Fitting an antibody Fv to the Vibrio protein VR7878_01529

The target is VR7878_01529, a UPF0225 family protein from Vibrio. The site lies in the loops and helices near its N terminus, where lysine and arginine side chains make a positively charged surface. The binder is an antibody Fv. Every structure and outcome described here reflects a computed view of the interface, not a laboratory measurement.

Target sequence: MKKCPCGSQRHYKNCCQPIHRSPEAAKVPAQLMRARYSAYVLGLVDFIVATYHPSCQAENDRQEIEQGTQTHWTKLAVLGAEDGHHTDEGFVSFKAYFEQNGESYSLQERSRFIRENGRWYYIDGEFTDNDSSFM

Starting design: VH: QVQLQQSGGGLVQPGGSMKIFCAASGFTFSDYDMDWVRQSPEKGLEWVAEIDSKENKYETYYAESVKGRFTITRDDSKSRMSLQMNSLRAEDTGIYYCSGEKDGLEYWGQGTTVTVSS VL: DIQLTQTPLSLPVSLGDQASISCRSSQSYDEDYLPIDYHWYLQKPGQSPKLLIYKNTNRASGVPDRFSGSGSGTDFTLKISSVEAEDLGVYFCSQTFTDPTFGGGTKLEIK

The predicted pose of the binder on its target:
Amino acid sequence: MKKCPCGSQRHYKNCCQPIHRSPEAAKVPAQLMRARYSAYVLGLVDFIVATYHPSCQAENDRQEIEQGTQTHWTKLAVLGAEDGHHTDEGFVSFKAYFEQNGESYSLQERSRFIRENGRWYYIDGEFTDNDSSFM
Amino acid sequence: QVQLQQSGGGLVQPGGSMKIFCAASGFTFSDYDMDWVRQSPEKGLEWVAEIDSKENKYETYYAESVKGRFTITRDDSKSRMSLQMNSLRAEDTGIYYCSGEKDGLEYWGQGTTVTVSS
Amino acid sequence: DIQLTQTPLSLPVSLGDQASISCRSSQSYDEDYLPIDYHWYLQKPGQSPKLLIYKNTNRASGVPDRFSGSGSGTDFTLKISSVEAEDLGVYFCSQTFTDPTFGGGTKLEIK
């Protein structure tokens, strides 16, 4: 695989792959968010589970996470990033596109990330305006 | 002391073949991505090929101008990288450098000259 | 491939002068959430290139603080605050967003 699935136009090796190998390589929430999206495209369920904050108990949701990797994700648009209440909290807003039954759909989420012990984790998110059809 | 020592090179006829080598010392070779970069008056510095570290599964990449003709390999047990060059052309003439990179640390060999001429 | 265009091609200076070298990229990868993978090298006569600045602004080990890198979008600059004799040679910019490419070089030389 040459280009990174996150849509950055960079080589995977120089974009999300280092983070997939060592999650602590994500230096800001947006890098972790891109790496989690790429992991859904590539079916990297262990990475997705490991990068949930421990309080989420994501191991209990492994089957649902695996089903999410079976979705035909087609595009990621990073809309913005925001600092939280302190330097160990951050937010990333994005729009992810997928195909289902020949139709294109998207979802938009504002994701919250928490840094603990020098490492970023995804903790929760708010979905906004899901577009179930474009035409 | 970190050193990348190059060997091989010289004169070769168009269509011929040559193998050049890069031997490393003073660092953990298997941790480094390794590259070949060539330099000529006409084209300046030109990336040629890369072979990734053990952690990155030894993936290989080639510039379009050499794809299918050149083969990069490494032997971590000997701390050595090589470049097999086949079907050589005049435009492959230049000084070939090996380089190794890890986390902002970067080392370069002294260069070896490859001349493709009748 | 990303083309890098350096200016000037030759930069004559007196020792102690400020020097500024520009690198223009054919494409922008200026995303706030991604690394800026532009780098600067110095090649002295008879030597291989040596890394000076990596990822736009980081000085490599042993590089004096008179060297600084900056820029965004398609325009990147290397500055030398006070040129010394050991700084003479040819400077190259490079990018590693994709398959690596290099600028054509800028020769820093004495007037």
């Amino acid at each position: 695989m040459k280009k990174c699935p996150c849509g950055s136009q960079r080589h995977y090796k120089n974009c999300c792959q280092p983070i997939h190998r060592s999650p602590e390589a994500a230096k800001v929430p947006a890098q972790l968010m891109r790496a989690r999206y790429s992991a859904y495209v590539l079916g990297l369920v262990d990475f997705i589970v490991a990068t949930y904050h421990p309080s989420c108990q994501a191991e209990n949701d492994r089957q649902e996470i695996e089903q999410g990797t079976q979705t035909h994700w087609t595009k990621l648009a990073v809309l913005g990033a925001e600092d939280g209440h302190h330097t160990d909290e951050g937010f990333v807003s994005f729009k992810a596109y997928f195909e289902q039954n020949g139709e294109s759909y998207s979802l938009q989420e504002r994701s919250r990330f928490i840094r603990e012990n020098g490492r970023w984790y995804y903790i929760d998110g708010e979905f906004t305006d899901n577009d179930s059809s474009f035409m | 002391q970190v050193q990348l020592q190059q060997s091989g090179g010289g004169l070769v006829q168009p269509g011929g073949s040559m193998k050049i080598f890069c031997a490393a010392s003073g660092f953990t070779f298997s941790d480094y991505d390794m590259d070949w970069v060539r330099q000529s008056p006409e084209k300046g510095l030109e990336w040629v090929a890369e072979i990734d570290s053990k952690e990155n599964k030894y993936e290989t990449y080639y510039a379009e101008s050499v794809k299918g003709r050149f083969t990069i390999t490494r032997d971590d047990s000997k701390s050595r990288m090589s470049l097999q060059m086949n079907s050589l052309r005049a435009e492959d003439t230049g000084i070939y450098y090996c380089s190794g990179e890890k986390d902002g640390l970067e080392y370069w060999g002294q260069g070896t000259t490859v001349t493709v001429s009748s | 491939d990303i083309q890098l265009t350096q200016t000037p091609l030759s930069l004559p200076v007196s020792l102690g002068d400020q020097a500024s070298i520009s690198c223009r990229s054919s494409q922008s990868y200026d995303e706030d959430y991604l690394p800026i993978d532009y780098h600067w090298y110095l090649q002295k006569p008879g030597q291989s290139p040596k890394l000076l600045i990596y990822k736009n602004t980081n000085r490599a080990s042993g590089v004096p603080d008179r060297f600084s890198g900056s820029g965004s979008g398609t325009d990147f600059t290397l500055k030398i605050s006070s040129v010394e004799a050991e700084d003479l040679g040819v400077y190259f910019c490079s990018q590693t967003f994709t398959d690596p490419t290099f600028g054509g070089g800028t020769k820093l030389e004495i007037k």

Binder residues carry H: for the heavy chain or L: for the light chain, and target residues have no prefix. Numbering runs sequentially along each chain, not by an antibody scheme.

At the start, H:Asp33, H:Glu50 and H:Asp52 form salt bridges with Lys13, while CDR-H2 also reaches Arg21. The light chain gathers around Arg10, with packing from L:Leu34 and L:Phe97, a backbone hydrogen bond from L:Pro35 and a salt bridge from L:Asp37. CDR-L3 adds hydrogen bonds to His11 and Asn14. Each round alters the best design so far, called the baseline, and is judged against it.

Round 1 combines H:Lys57Gln in CDR-H2 with L:Glu31Asn in CDR-L1. On this prediction, the pair would make binding weaker. H:Lys57 lies near the like-charged Arg21, so a neutral amide might be expected to relieve repulsion, and L:Glu31 has no lasting contact to lose. Yet the variant cannot be placed confidently on the target. The contacts do not explain this, and the starting design remains the baseline.

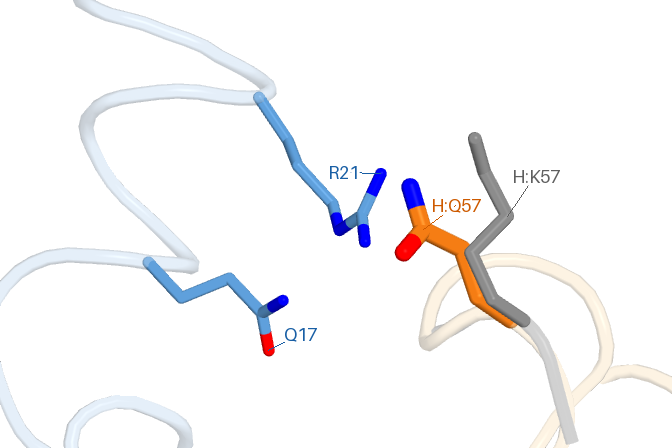
H:Lys57Gln near Gln17 and Arg21, overlaid on the baseline pose, with the old side chain gray, the new one orange and target residues blue. Here and below, any dashes link polar atoms that lie close in one sampled model; a bond that most other predictions lack is treated as absent in the text.

Round 2 makes L:Pro35Tyr in CDR-L1. Taken alone, this variant may well bind less tightly than the baseline, as modelled. The proline hydrogen-bonds to Arg10 through its backbone, whereas the tyrosine variant has no reliable pose and is set aside. Proline restricts backbone rotation, so it may hold the loop in a shape that presents this bond.

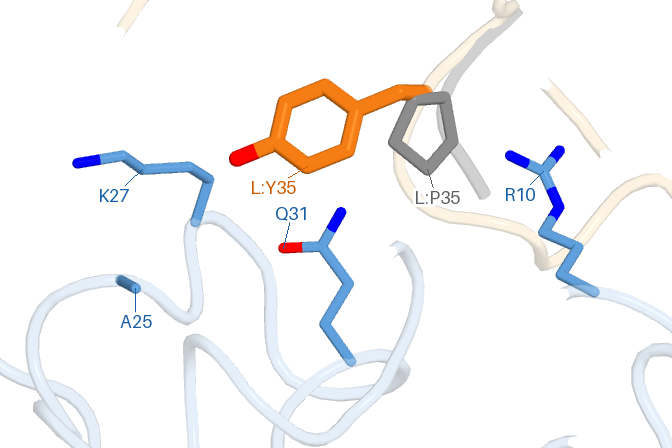
L:Pro35Tyr overlaid on the baseline pose, with Arg10, Ala25, Lys27 and Gln31.

Round 3 pairs L:Leu34His with L:Pro35Ala. The variant is predicted to bind the target worse. In the baseline, the leucine rests against Arg10 and Arg34, beside the proline's backbone bond. With both replaced, the binding mode becomes uncertain. Histidine may pack poorly along the arginines, or alanine may loosen the loop, but their effects cannot be separated and neither is kept.

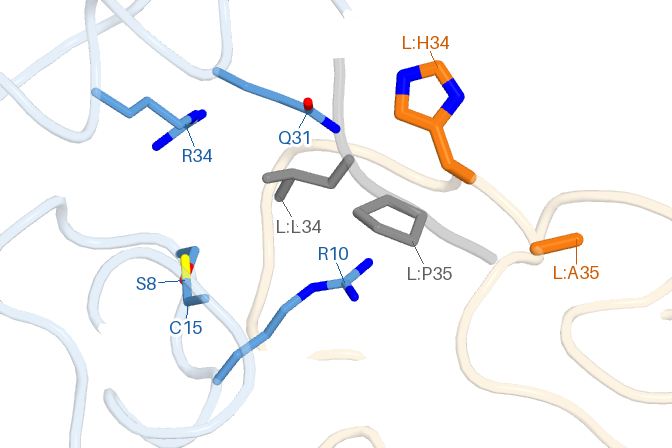
L:Leu34His and L:Pro35Ala overlaid on the baseline pose, near Arg10, Cys15, Gln31 and Arg34.

Round 4 introduces L:Tyr29Asp in CDR-L1. It leaves the predicted hold on the target about as it was. The tyrosine lies against Gln9, while the shorter aspartate finds no regular partner. Elsewhere, H:Asn56 gains a hydrogen bond to Gln17 and H:Tyr61 loses its packing against Lys13. The ring at L:29 appears dispensable, but the acid brings no clear benefit, so the baseline stands.

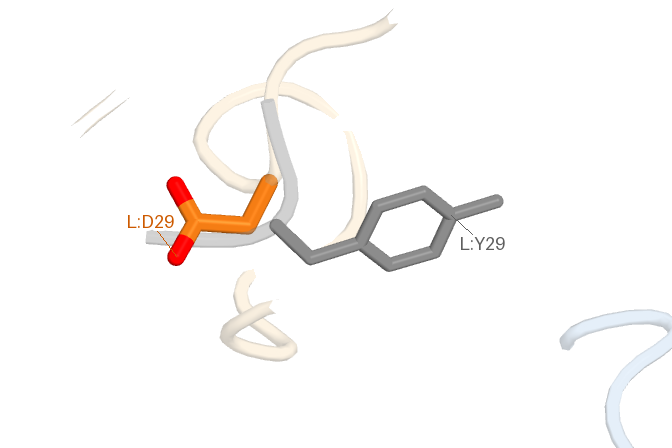
L:Tyr29Asp, with the old binder overlaid on the new pose and no target residue close enough to draw.

Round 5 joins H:Glu59Thr in CDR-H2 with L:Phe97Tyr in CDR-L3. Versus the baseline, the variant is predicted to be the stronger binder. Neither residue at H:59 engages the target steadily. L:Tyr97 keeps the aromatic packing against Arg10 and adds a backbone-to-backbone hydrogen bond with His11, while L:Asp99 loses its bonds to that histidine. The new bond does not use the tyrosine hydroxyl, which suggests a small resettling of the loop. Neither substitution can be credited alone, and both enter the baseline.

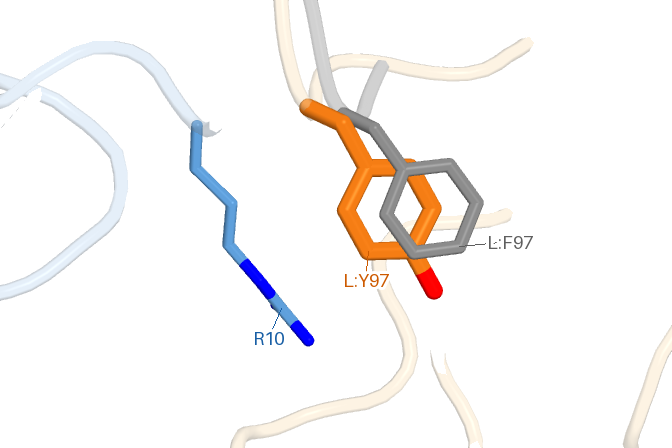
L:Phe97Tyr beside Arg10.

Round 6 brings together H:Asp33Gly in CDR-H1 and L:Asp32Gly and L:Ile36Pro in CDR-L1. On this prediction, they would weaken binding. In the current baseline, H:Asp33 forms a salt bridge with Lys13, and L:Asp32 forms one with Arg10 while its backbone bonds to Arg34. L:Ile36 makes no consistent contact. The variant has no dependable placement and is dropped. Lost charge pairing is a plausible cause, although glycine and proline could also reshape the loops.

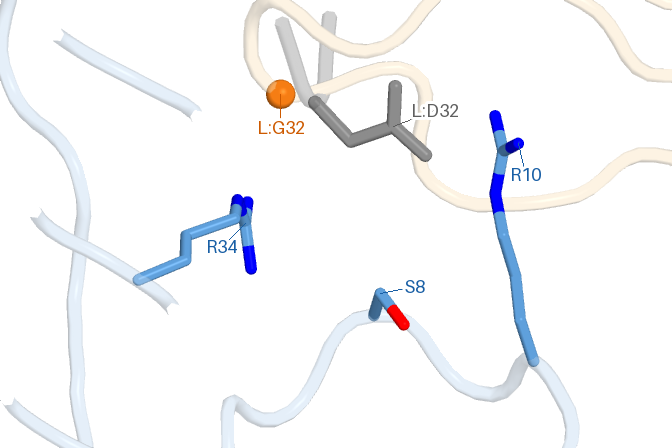
L:Asp32Gly with Ser8, Arg10 and Arg34.

Round 7 makes L:Thr98Ser in CDR-L3. Taken alone, the modelled variant may well bind less tightly than the baseline. Threonine only grazes Gln9 and Asn14, whereas serine, smaller by a methyl group, settles against Met1. This exchange gives no evident reason for the decline, and threonine stays.

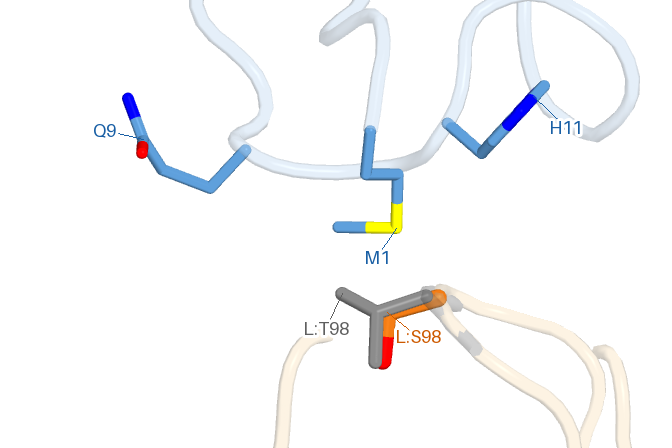
L:Thr98Ser with Met1, Gln9 and His11.

Round 8 introduces L:Pro100Thr, also in CDR-L3. The variant is expected to bind worse. Neither residue holds a contact with the target, but the surroundings change. L:Tyr97 loses its backbone bond with His11, and the packing of L:Tyr29 against Arg10 and L:Leu34 against Cys15 disappears. In return, H:Asp33 packs against Lys13, L:Leu34 meets Gln31 and L:Asp99 bonds to His11. The proline, which is retained, may act indirectly by shaping its loop.

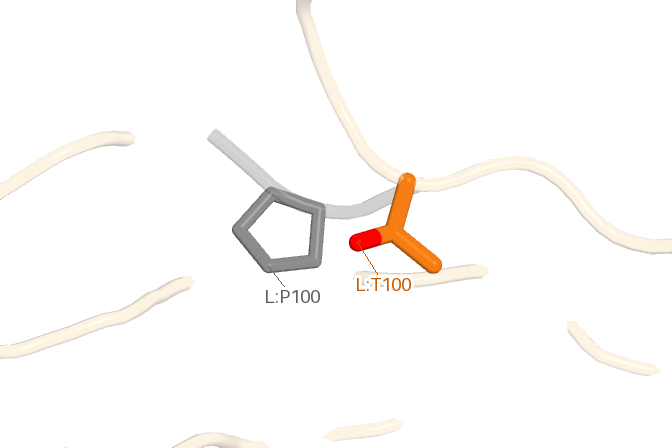
L:Pro100Thr, with no target residue close enough to draw.

Round 9 makes L:Thr98Asn. The substitution leaves the computed hold on the target essentially unchanged. In place of threonine's glancing contacts, asparagine hydrogen-bonds to the Gln9 backbone and to His11, and also packs against the histidine. Polar groups give up bonds to water on entering an interface, which may cancel the gain. The baseline stays as it is.

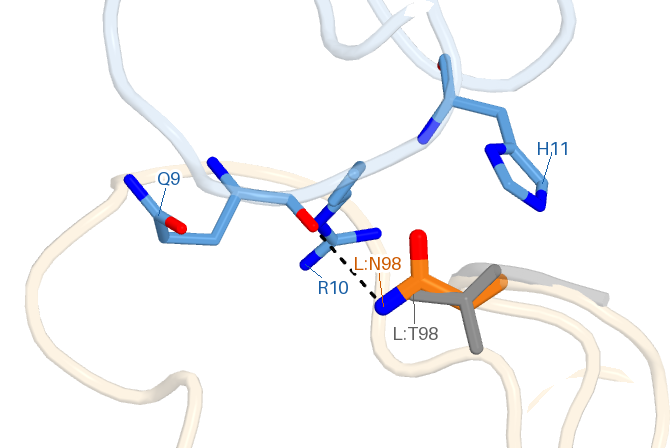
L:Thr98Asn with Gln9, Arg10 and His11.

Round 10 combines L:Asp32Gly with L:Thr98Ser. Versus the baseline, this is predicted to be a far weaker binder. Glycine removes the carboxylate paired with Arg10, serine replaces a lightly engaged threonine, and no convincing pose emerges. Because serine alone costs less in round 7, losing the aspartate appears to deepen the damage in this setting. The pair is not adopted.

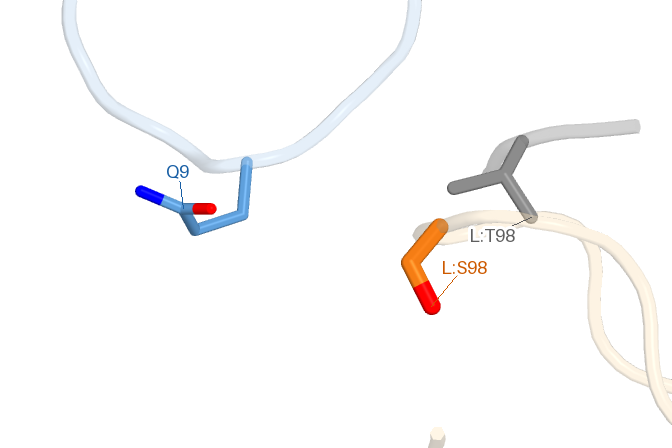
L:Thr98Ser beside Gln9.

Round 11 introduces L:Tyr97Glu. On this prediction, it would make binding weaker. Glutamate still lies along Arg10 and adds a salt bridge to it, but the backbone bond with His11 is gone. CDR-L1 loses packing against Arg10, Cys15 and Ala30, while L:Leu34 gains a backbone bond to Arg10 and contact with Gln31, and H:Thr59 meets Lys2. A complementary charge seems a poor replacement for the aromatic ring and the arrangement it supports, so tyrosine remains.

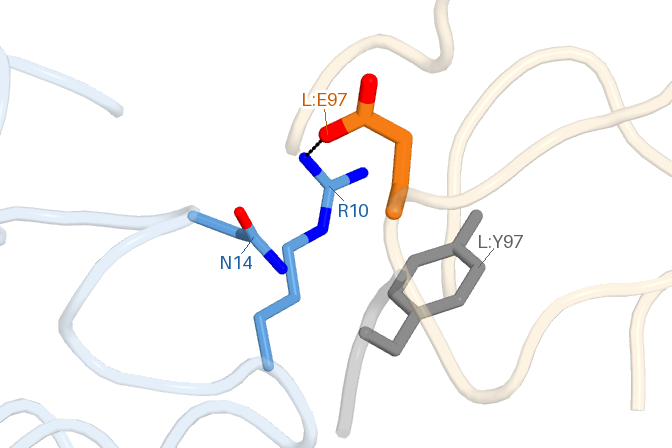
L:Tyr97Glu with Arg10 and Asn14.

Round 12 makes L:Pro35Thr. Taken alone, the variant may well bind less tightly, according to the prediction. The baseline proline now rests against Gln31 as well as bonding to Arg10. Threonine, branched but without the ring constraint, gives no well-defined complex and is not kept.

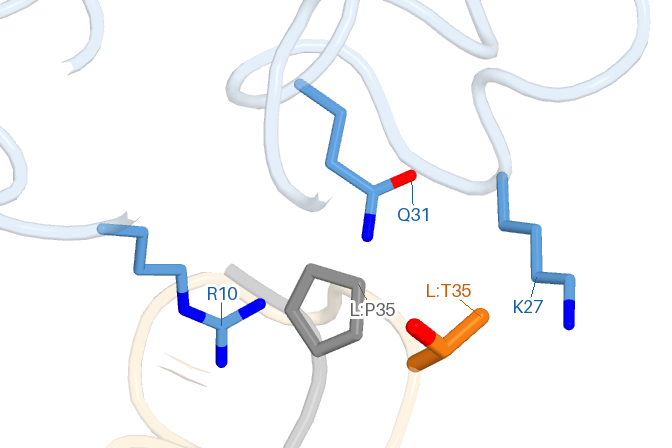
L:Pro35Thr with Arg10, Lys27 and Gln31.

Round 13 makes L:Pro35Asp. The variant is computed to bind worse. Despite the nearby positive charge, no trustworthy pose replaces the proline's contacts with Arg10 and Gln31, and the baseline stands. Aromatic, small polar and acidic replacements all fall short, which points to proline's backbone geometry as the likely requirement.

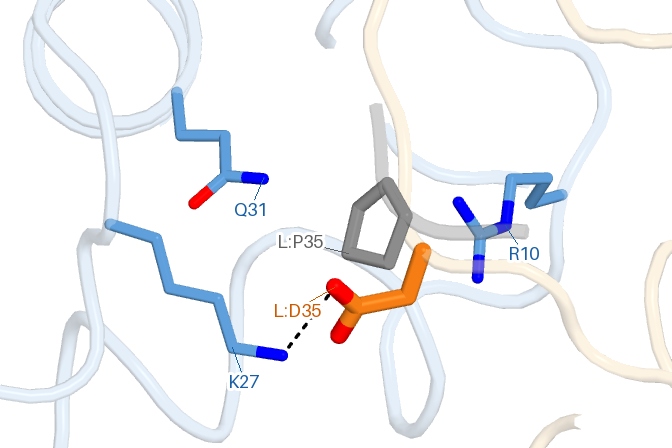
L:Pro35Asp with Arg10, Lys27 and Gln31.

Round 14 combines L:Leu34Phe, L:Pro35Tyr and L:Tyr97Arg. Together they leave the predicted hold much looser. Each original residue touches Arg10, and between them they also reach His11, Cys15, Gln31 and Arg34. The variant cannot be positioned with confidence and is discarded. Added bulk in CDR-L1 and a positive charge beside Arg10 could both compound the loss of proline.

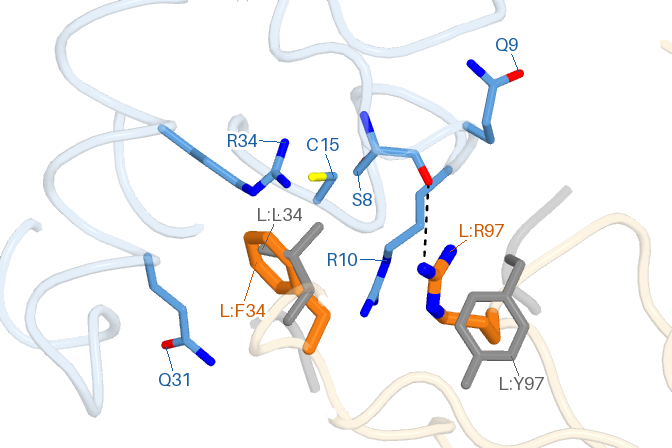
L:Leu34Phe and L:Tyr97Arg among Ser8, Gln9, Arg10, Cys15, Gln31 and Arg34.

Round 15 combines L:Asp32Gly, L:Asp37Glu and L:Thr98Ser. Versus the baseline, the modelled variant is probably the stronger binder. L:Gly32 keeps the backbone bond to Arg34, but the salt bridges from L:32 and L:37 to Arg10 vanish, and L:Glu37 has no stable partner. L:Ser98 only brushes Gln9, Arg10 and Asn14. The pose shifts: H:Tyr61 meets Lys2, the L:Glu31 backbone bonds to Gln31, L:Tyr33 leaves Ala30 and Ala81 for Ser8, and L:Tyr29 leaves Arg10.

Only L:Asp37Glu separates this variant from that of round 10, so one extra methylene in CDR-L1 reverses the outcome in this background. It may do so by favoring the new pose, though its effect without the other substitutions is untested. All three enter the baseline.

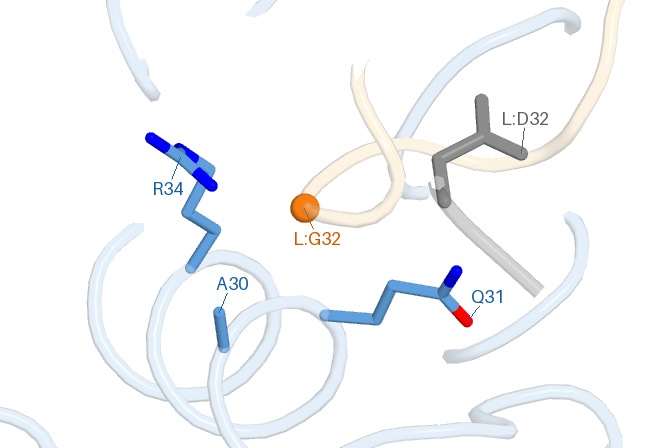
L:Asp32Gly near Ala30, Gln31 and Arg34, with the old binder overlaid on the new pose.

Round 16 makes H:Lys102Asn in CDR-H3. On this prediction, it would make binding much stronger. Neither residue contacts the target consistently, but the neighboring H:Glu101 gains a salt bridge with Lys13. H:Asp33 also packs against Lys13, and L:Ile36 takes up packing against Arg10 as L:Tyr97 gives it up. Removing a positive charge may free the glutamate or lessen repulsion from the basic site. The substitution is kept.

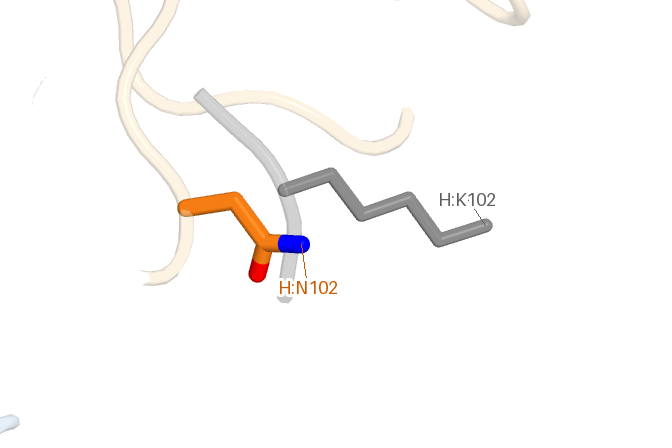
H:Lys102Asn, with the old binder overlaid on the new pose and no target residue close enough to draw.

The best design overall carries H:Glu59Thr, H:Lys102Asn, L:Asp32Gly, L:Asp37Glu, L:Phe97Tyr and L:Thr98Ser. It is predicted to bind far better than the starting design, and its interface is modelled with confidence.

Final design: VH: QVQLQQSGGGLVQPGGSMKIFCAASGFTFSDYDMDWVRQSPEKGLEWVAEIDSKENKYTTYYAESVKGRFTITRDDSKSRMSLQMNSLRAEDTGIYYCSGENDGLEYWGQGTTVTVSS VL: DIQLTQTPLSLPVSLGDQASISCRSSQSYDEGYLPIEYHWYLQKPGQSPKLLIYKNTNRASGVPDRFSGSGSGTDFTLKISSVEAEDLGVYFCSQTYSDPTFGGGTKLEIK

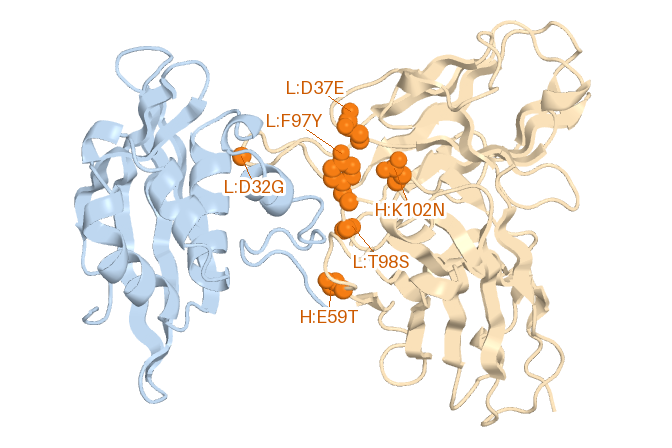
The final complex, with the target pale blue, the binder pale orange and side chains that differ from the start as orange spheres.

Against this target, the predictions favor an acidic heavy-chain surface. Carboxylates at H:33, H:50, H:52 and H:101 surround Lys13, H:Glu55 pairs with Arg21, and neutral asparagine is preferred to lysine at H:102. The aromatic framework residue H:Tyr61 covers Met1, Lys2 and His11.

In the light chain, they favor packing and well-placed backbone. L:Tyr33 and L:Ile36 lie against Arg10, hydrophobic L:Leu34 meets Pro18 and Ile19, and the backbone from L:31 to L:34 bonds to Arg10, Gln31 and Arg34. L:Thr96, an aromatic L:97 and an acidic L:99 hold His11 and Asn14, with L:Asp99 also pairing with Lys3.

The predictions discourage replacing L:Pro35 or L:Pro100, putting a charge at L:97, or adopting L:Gly32 and L:Ser98 without L:Glu37. Although the site is basic, new acids at L:29, L:35 and L:97 bring no predicted gain, so charge matching appears useful only where the loop geometry supports it.